Student: What is the target, and where does the binder sit?

Tutor: It is RclR, an RCS-specific helix-turn-helix transcriptional activator from Eubacteriales. The site is mostly helical, a hydrophobic patch flanked by polar and charged residues.

Student: The target's sequence is: MLLAETETIRSQNIETNGVDIERVKTMMQYIHEHYMERLTLGSIANAANISNRECARCFQRCIGISPVNYLNDYRVRMAAQMLLQTSDSVLTISENCGFSSSSYFARVFHDAMNCTPKEYRRDH

The starting minibinder, 63 residues long, is: MLNKLFNSPPFGTILKYMLRFFLFALKEIKEKAKNGEDEEEVKKEEKALVDWFVDFLKKNFGQ

Co-folded model of the target and the binder:
């Protein structure tokens, strides 16, 4: 009885994991292609035709972080490139990376990089 | 060059996430082989995953 239930659960997990992998592939690609736009958890989830709850679950299971944290870290990476490759203002870079406010950008950047955007540009 | 990029947030952070995903997906494919699935089909899935991951890396970190 317990062994049969364990095998059924394991079988269902394998099938679910395969579907989760394809969903996360789609959602990562969507984030990389659309990070500069206004994205919500809903728009990311919609890219894979799943609910917000399933989107968060898939990302946590497959990558180990939330989809919003993944998006923010990707935006910081793109912002860091722009800081070094352009002379655009910090405000302009924030907007071009899809951040809705420059204060939120500054916080997310500092949390990820342990420095401000101006310090990053100055020191590299 | 790759060592410098790997150790440089934010590049290293994104690459680490992509590798974590790749390793997770590879582990799931190998579990199918342990459950007696067709070895030829498992090899096809592994190749598809590797090909996808290489293309994904090129897209995000290539020229």
């Amino acid at each position: 009885m317990l062994l049969a239930e364990t095998e059924t659960i394991r079988s269902q997990n394998i099938e679910t994991n395969g579907v989760d992998i394809e969903r996360v592939k789609t959602m990562m690609q969507y984030i990389h292609e659309h990070y500069m736009e206004r994205l919500t958890l809903g728009s990311i989830a919609n890219a894979a035709n799943i609910s917000n709850r399933e989107c968060a679950r898939c990302f946590q299971r497959c990558i180990g972080i939330s989809p919003v944290n993944y998006l923010n870290d990707y935006r910081v990476r793109m912002a860091a490139q722009m800081l070094l490759q352009t002379s655009d203002s910090v405000l302009t870079i924030s907007e071009n990376c899809g951040f809705s406010s420059s204060s939120y950008f500054a916080r997310v950047f500092h949390d990820a990089m342990n420095c401000t955007p101006k310090e990053y540009r100055r020191d590299h | 060059m790759l060592n410098k990029l790997f150790n440089s947030p934010p590049f290293g952070t994104i690459l680490k996430y992509m590798l974590r995903f790749f390793l997770f997906a590879l582990k799931e494919i190998k579990e199918k082989a342990k459950n007696g699935e067709d070895e030829e089909e498992v090899k096809k899935e592994e190749k598809a995953l590797v090909d996808w991951f290489v293309d994904f890396l090129k897209k995000n970190f290539g020229q």

Tutor: All structures and binding outcomes here come from a model, not from measurement.

Student: The first step gives the binder leucine in place of Ile14 and valine in place of Tyr17. What happens?

Tutor: Ile14 touches target Asp73, Tyr74 and Arg77; Tyr17 lies against target Ile63, Ile65 and Tyr70 and hydrogen-bonds to Asp73. Computed binding goes down sharply. Both replacements keep hydrophobic contacts but lose Asp73, as does binder Thr13, suggesting a loosened fit. Neither mutation can be blamed alone.

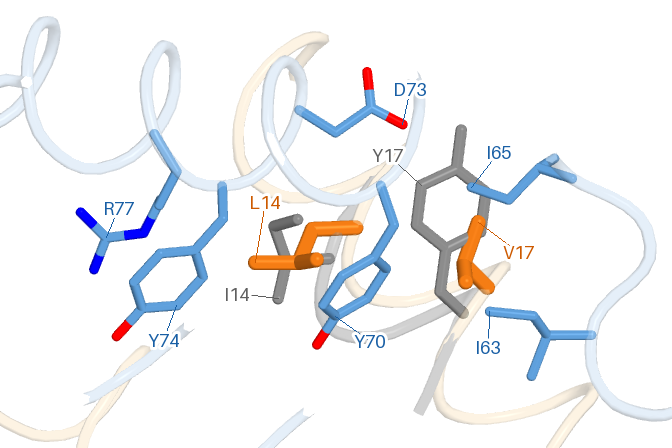
Valine in place of Tyr17 and leucine in place of Ile14, with old side chains gray, new ones orange and target residues, including Tyr70 and Asp73, blue. In every panel, a dashed line is a polar contact in that particular model; the discussion ignores those that don't recur across predictions.

Student: And leucine in place of Phe21, with tyrosine in place of Phe61?

Tutor: Phe21 covers target Ile21, Val24, Lys25, Met28, Cys62 and Ile63; Phe61 meets target Arg77. The pair is predicted to be tolerated, without gain, so the start remains the running best. Leucine loses Met28 and Cys62 but apparently covers enough of the patch; tyrosine keeps Arg77.

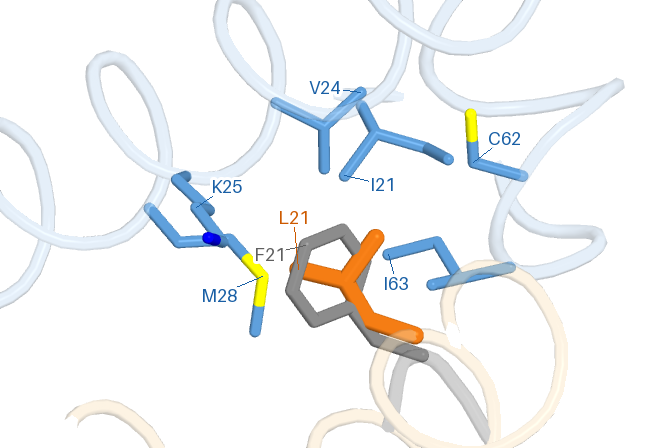
Leucine in place of Phe21, by target Ile21, Met28 and Ile63.

Student: What about asparagine in place of Glu28 and glutamate in place of Lys34?

Tutor: Glu28 hydrogen-bonds to target Asn17 and touches Ile21; Lys34 has no lasting partner. Computed binding goes up, making this the running best. Asn28 keeps both partners and adds a hydrogen bond to target Ile14's backbone, while Glu34 only grazes target Arg10. The added bond may explain the gain, though the mutations come together.

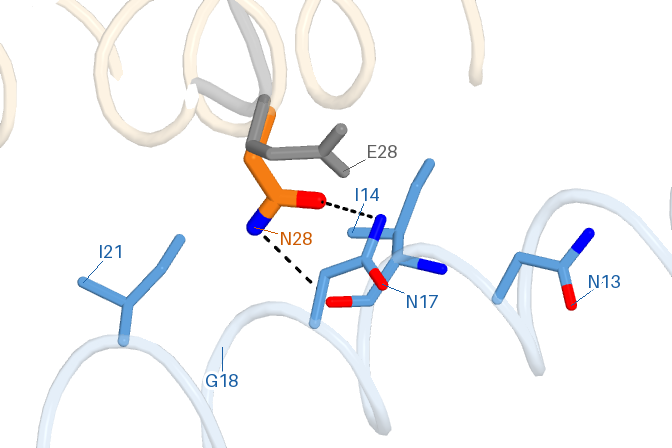
Asparagine in place of Glu28, by target Ile14, Asn17 and Ile21.

Student: Next, tyrosine in place of Glu34 and aspartate in place of Asn60?

Tutor: Glu34 skims target Arg10; Asn60 hydrogen-bonds to target His32, Tyr74 and, through its backbone, Arg77. Computed binding holds level, so neither is kept. Tyr34 remains peripheral. Asp60 keeps Tyr74 and forms a salt bridge with Arg77, perhaps offsetting the lost His32 bond.

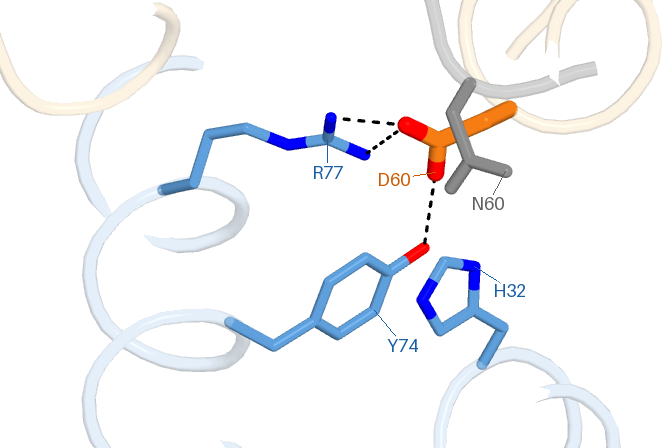
Aspartate in place of Asn60, by target His32, Tyr74 and Arg77.

Student: Methionine in place of Tyr17, with tyrosine in place of Glu31?

Tutor: Tyr17 spans target Ile63, Ile65, Tyr70 and Asp73; Glu31 rests on target Ile14. This is expected to be a weaker binder. Tyr31 keeps its neighbor, but methionine lacks tyrosine's ring and hydroxyl and loses Asp73, a possible cause.

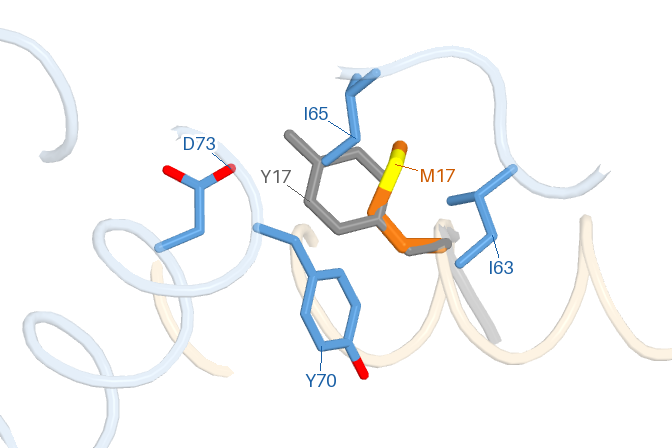
Methionine in place of Tyr17, by target Ile63, Tyr70 and Asp73.

Student: How do aspartate in place of Phe21 and leucine in place of Asn28 fare?

Tutor: Phe21 fills the hydrophobic patch; Asn28 bonds to target Ile14 and Asn17. The variant is far less likely to bind, by the model, and cannot be placed reliably. Burying a charge and removing hydrogen-bonding groups could both contribute.

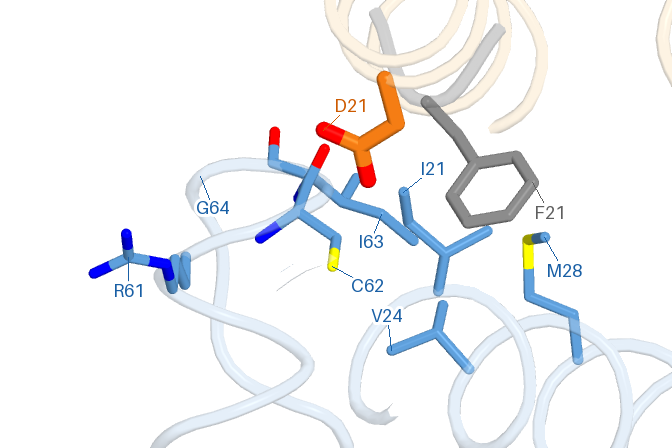
Aspartate in place of Phe21, overlaid on the earlier pose, by target Ile21, Val24 and Ile63.

Student: And tyrosine in place of Pro10, with phenylalanine in place of Met18?

Tutor: Pro10 nestles among target Val76, Arg77, Ala80 and Met113; Met18 brushes target His32 and Tyr70. The pair is predicted to diminish binding. Phe18 meets those neighbors more fully, while Tyr10 reaches target Tyr120 but loses Val76. Binder Thr13 leaves target Asp73, so added bulk may displace the helix.

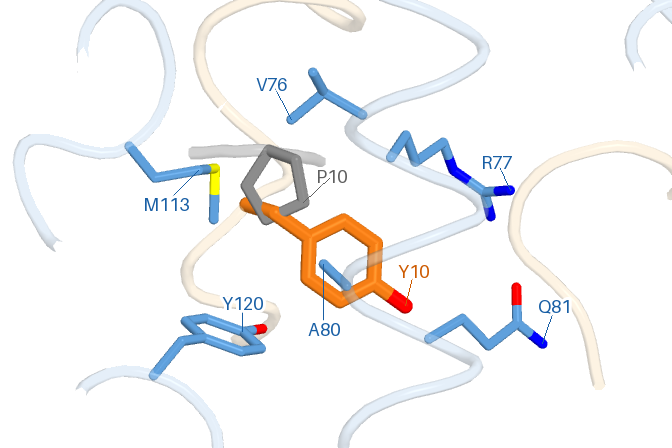
Tyrosine in place of Pro10, by target Val76, Met113 and Tyr120.

Student: What of leucine in place of Phe11 and tyrosine in place of Phe24?

Tutor: Phe11 leans on target Arg77, and Phe24 on target Asn17, Ile21, Arg61 and Cys62. Computed binding scarcely moves, and the running best stands. Tyr24 gains a hydrogen bond to Asn17, but Leu11 hardly reaches Arg77 and binder Asn60 loses bonds, so the effects may cancel.

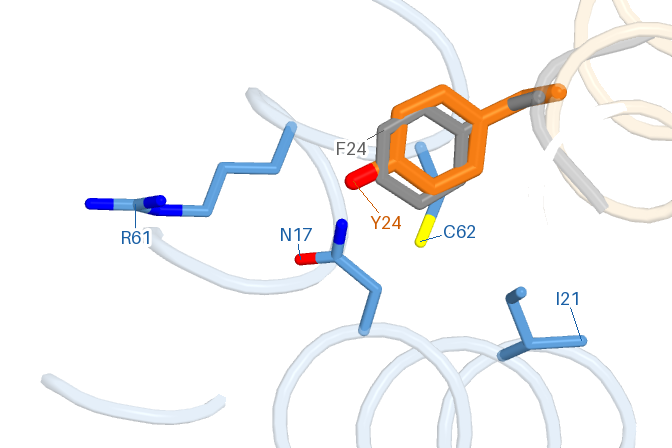
Tyrosine in place of Phe24, by target Asn17, Ile21 and Cys62.

Student: Valine in place of Ala25, with isoleucine in place of Asn28?

Tutor: Both originals touch target Ile21, and Asn28 bonds to target Ile14 and Asn17. This is predicted to be damaging. Val25 keeps its contact, but Ile28 merely rests against Asn17. Lost hydrogen bonds are a likely cause, though valine might also crowd the site.

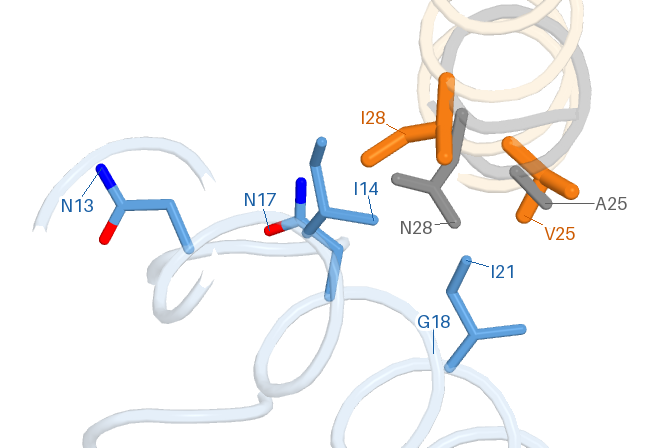
Isoleucine in place of Asn28 and valine in place of Ala25, by target Ile14, Asn17 and Ile21.

Student: Next, aspartate in place of Phe11 and leucine in place of Phe21?

Tutor: Phe11 lies against target Arg77, and Phe21 on the hydrophobic patch. This is expected to be a stronger binder and becomes the running best. Asp11 forms a salt bridge with Arg77; Leu21 holds target Ile21, Val24, Lys25 and Ile63. Since the earlier pair containing Leu21 is neutral, the bridge is the likelier cause, though it is not isolated. Binder Tyr17 loses target Asp73, so that bond seems dispensable.

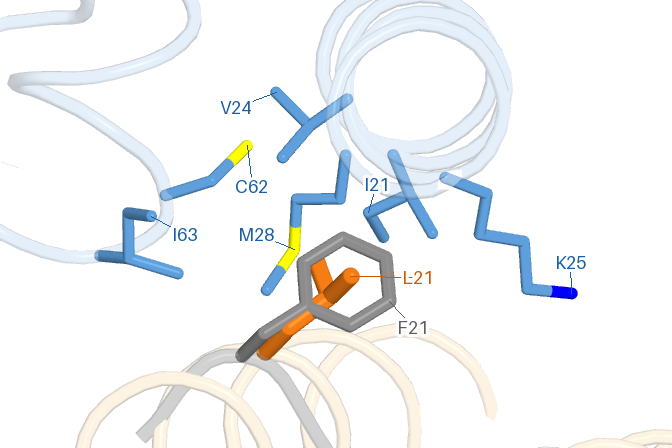
Leucine in place of Phe21, by target Val24, Lys25 and Ile63.

Student: What about leucine in place of Ile14 and histidine in place of Asn60?

Tutor: Binder Ile14 touches target Tyr70, Asp73, Tyr74 and Arg77; Asn60 bonds to target His32, Tyr74 and Arg77. Both mutations are predicted to be tolerated, but neither carries forward. Leucine drops only Asp73, and histidine keeps the same neighbors. This points to Val17 as the first step's likelier problem.

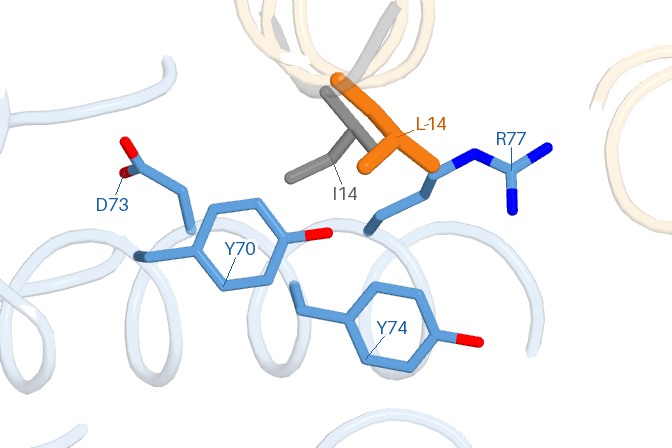
Leucine in place of Ile14, by target Tyr70, Asp73 and Tyr74.

Student: And leucine in place of Ile14, with tyrosine in place of Glu37?

Tutor: Binder Ile14 has those same contacts; Glu37, in a loop, has no stable ones. Computed binding is about unchanged, leaving the running best in place. Leucine sits as before, while Tyr37 touches target Ile14 and hydrogen-bonds to Ser11 and Glu15. The contacts don't explain the lack of gain.

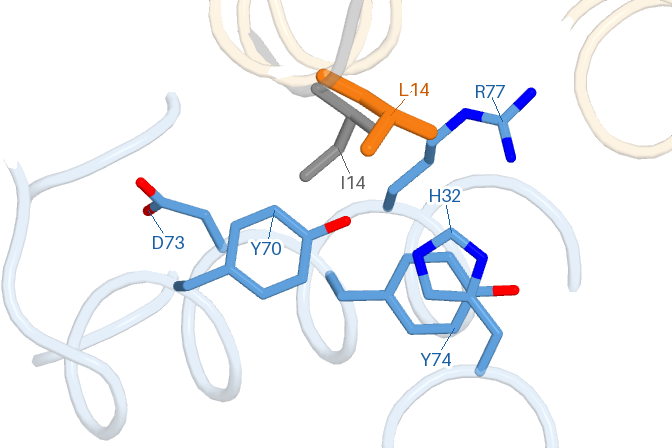
Leucine in place of Ile14, by target His32, Tyr74 and Arg77.

Student: Methionine in place of Lys32, with tyrosine in place of Glu37?

Tutor: Lys32 touches target Ile14; Glu37 lacks a regular partner. The variant is about as likely to bind, by the model, and is set aside. Both replacements meet target Ile14, and Tyr37 bonds to target Glu15. Such edge contacts may be too exposed to add much.

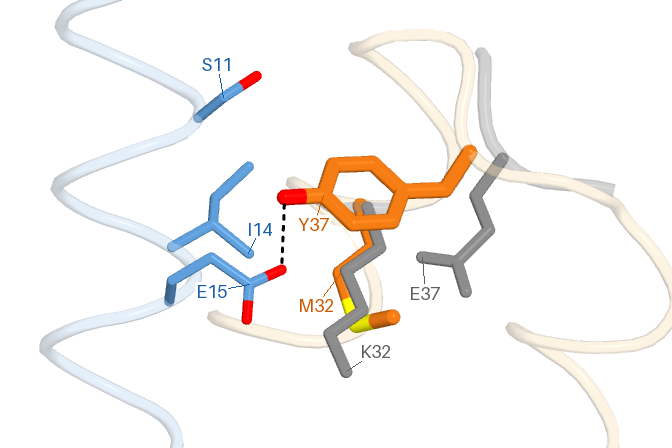
Tyrosine in place of Glu37 and methionine in place of Lys32, by target Ser11, Ile14 and Glu15.

Student: How about alanine in place of Asn35 and asparagine in place of Leu49?

Tutor: Asn35 touches target Arg10 and Ile14 and bonds to Ser11; Leu49 grazes target Lys25. Computed binding stays level, so neither is retained. Alanine gives up nearly all contact, but Asn49 hydrogen-bonds to Lys25 and binder Glu34 forms a salt bridge with Arg10, possibly compensating.

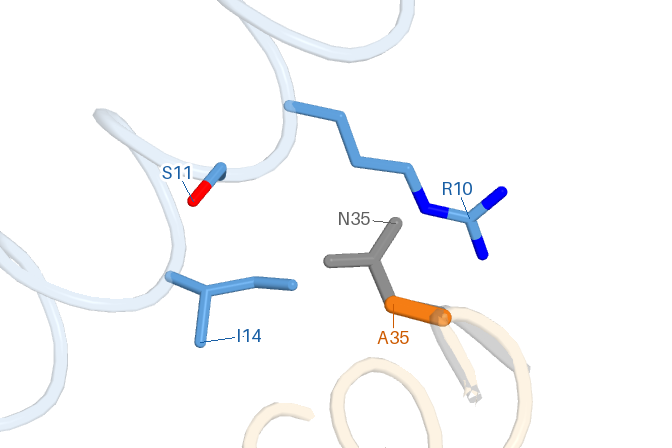
Alanine in place of Asn35, by target Arg10, Ser11 and Ile14.

Student: Phenylalanine in place of Pro10, with tyrosine in place of Lys32?

Tutor: Pro10 sits among target Val76, Arg77, Ala80 and Met113; Lys32 meets target Ile14. Computed binding goes down. Tyr32 keeps its contact, while Phe10 trades Ala80 for target Asp73 and Ala112. Binder Thr13, Ile14 and Tyr17 all lose contacts, again suggesting that a ring at position 10 shifts the helix.

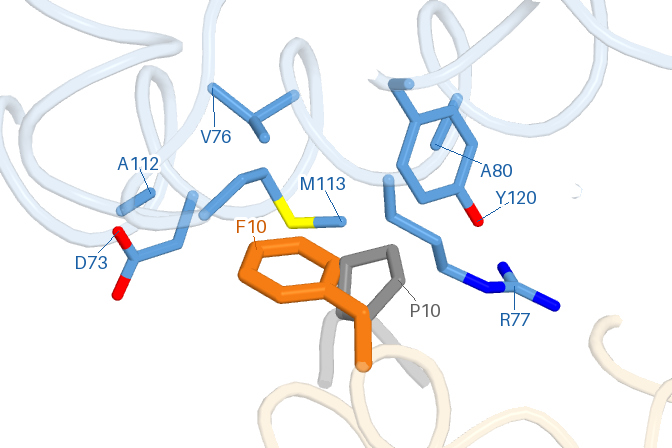
Phenylalanine in place of Pro10, by target Val76, Ala80 and Met113.

Student: And methionine in place of Lys32, with histidine in place of Asn60?

Tutor: Lys32 rests on target Ile14; Asn60 bonds to target His32, Tyr74 and Arg77. The pair is predicted to be tolerated, without displacing the running best. Both keep their neighbors, which probably explains it, although the His32 bond becomes a simple contact.

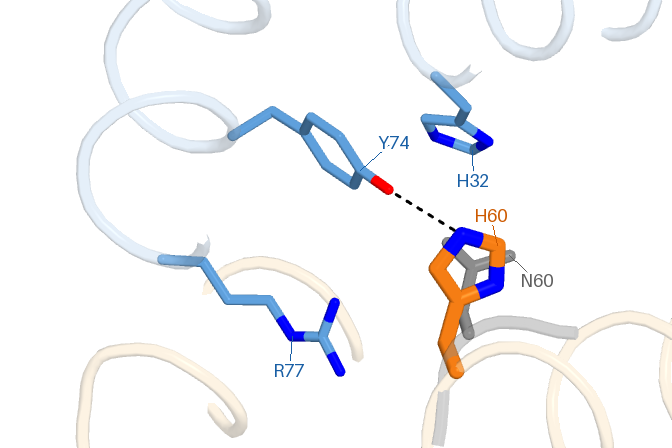
Histidine in place of Asn60, by target His32, Tyr74 and Arg77.

Student: Which design is best overall?

Tutor: The one carrying Asp11, Leu21, Asn28 and Glu34, which has a confidently modelled interface and is expected to be a stronger binder than the start: MLNKLFNSPPDGTILKYMLRLFLFALKNIKEKAENGEDEEEVKKEEKALVDWFVDFLKKNFGQ

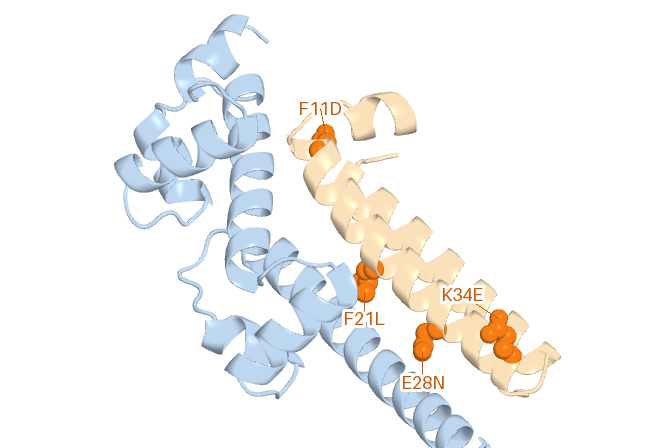
The final complex, target pale blue and binder pale orange, with side chains that differ from the start as orange spheres.

Student: So what does this target want from a binder?

Tutor: The predictions favor a hydrophobic face on the binder's second helix: compact Pro10, isoleucine or leucine at 14, Tyr17, leucine or phenylalanine at 21, and an aromatic ring at 24. Trp52, Phe56 and Phe61 support it from the third helix. Around that face they favor polar partners: aspartate at 11 for target Arg77, asparagine at 28 for target Ile14's backbone and Asn17, and a hydrogen-bonding residue at 60 for target Tyr74. Extra contacts from position 37 bring no predicted gain. Judging from paired mutations, avoid bulky rings at 10, valine or methionine at 17, a negative charge at 21, and hydrophobic side chains at 28.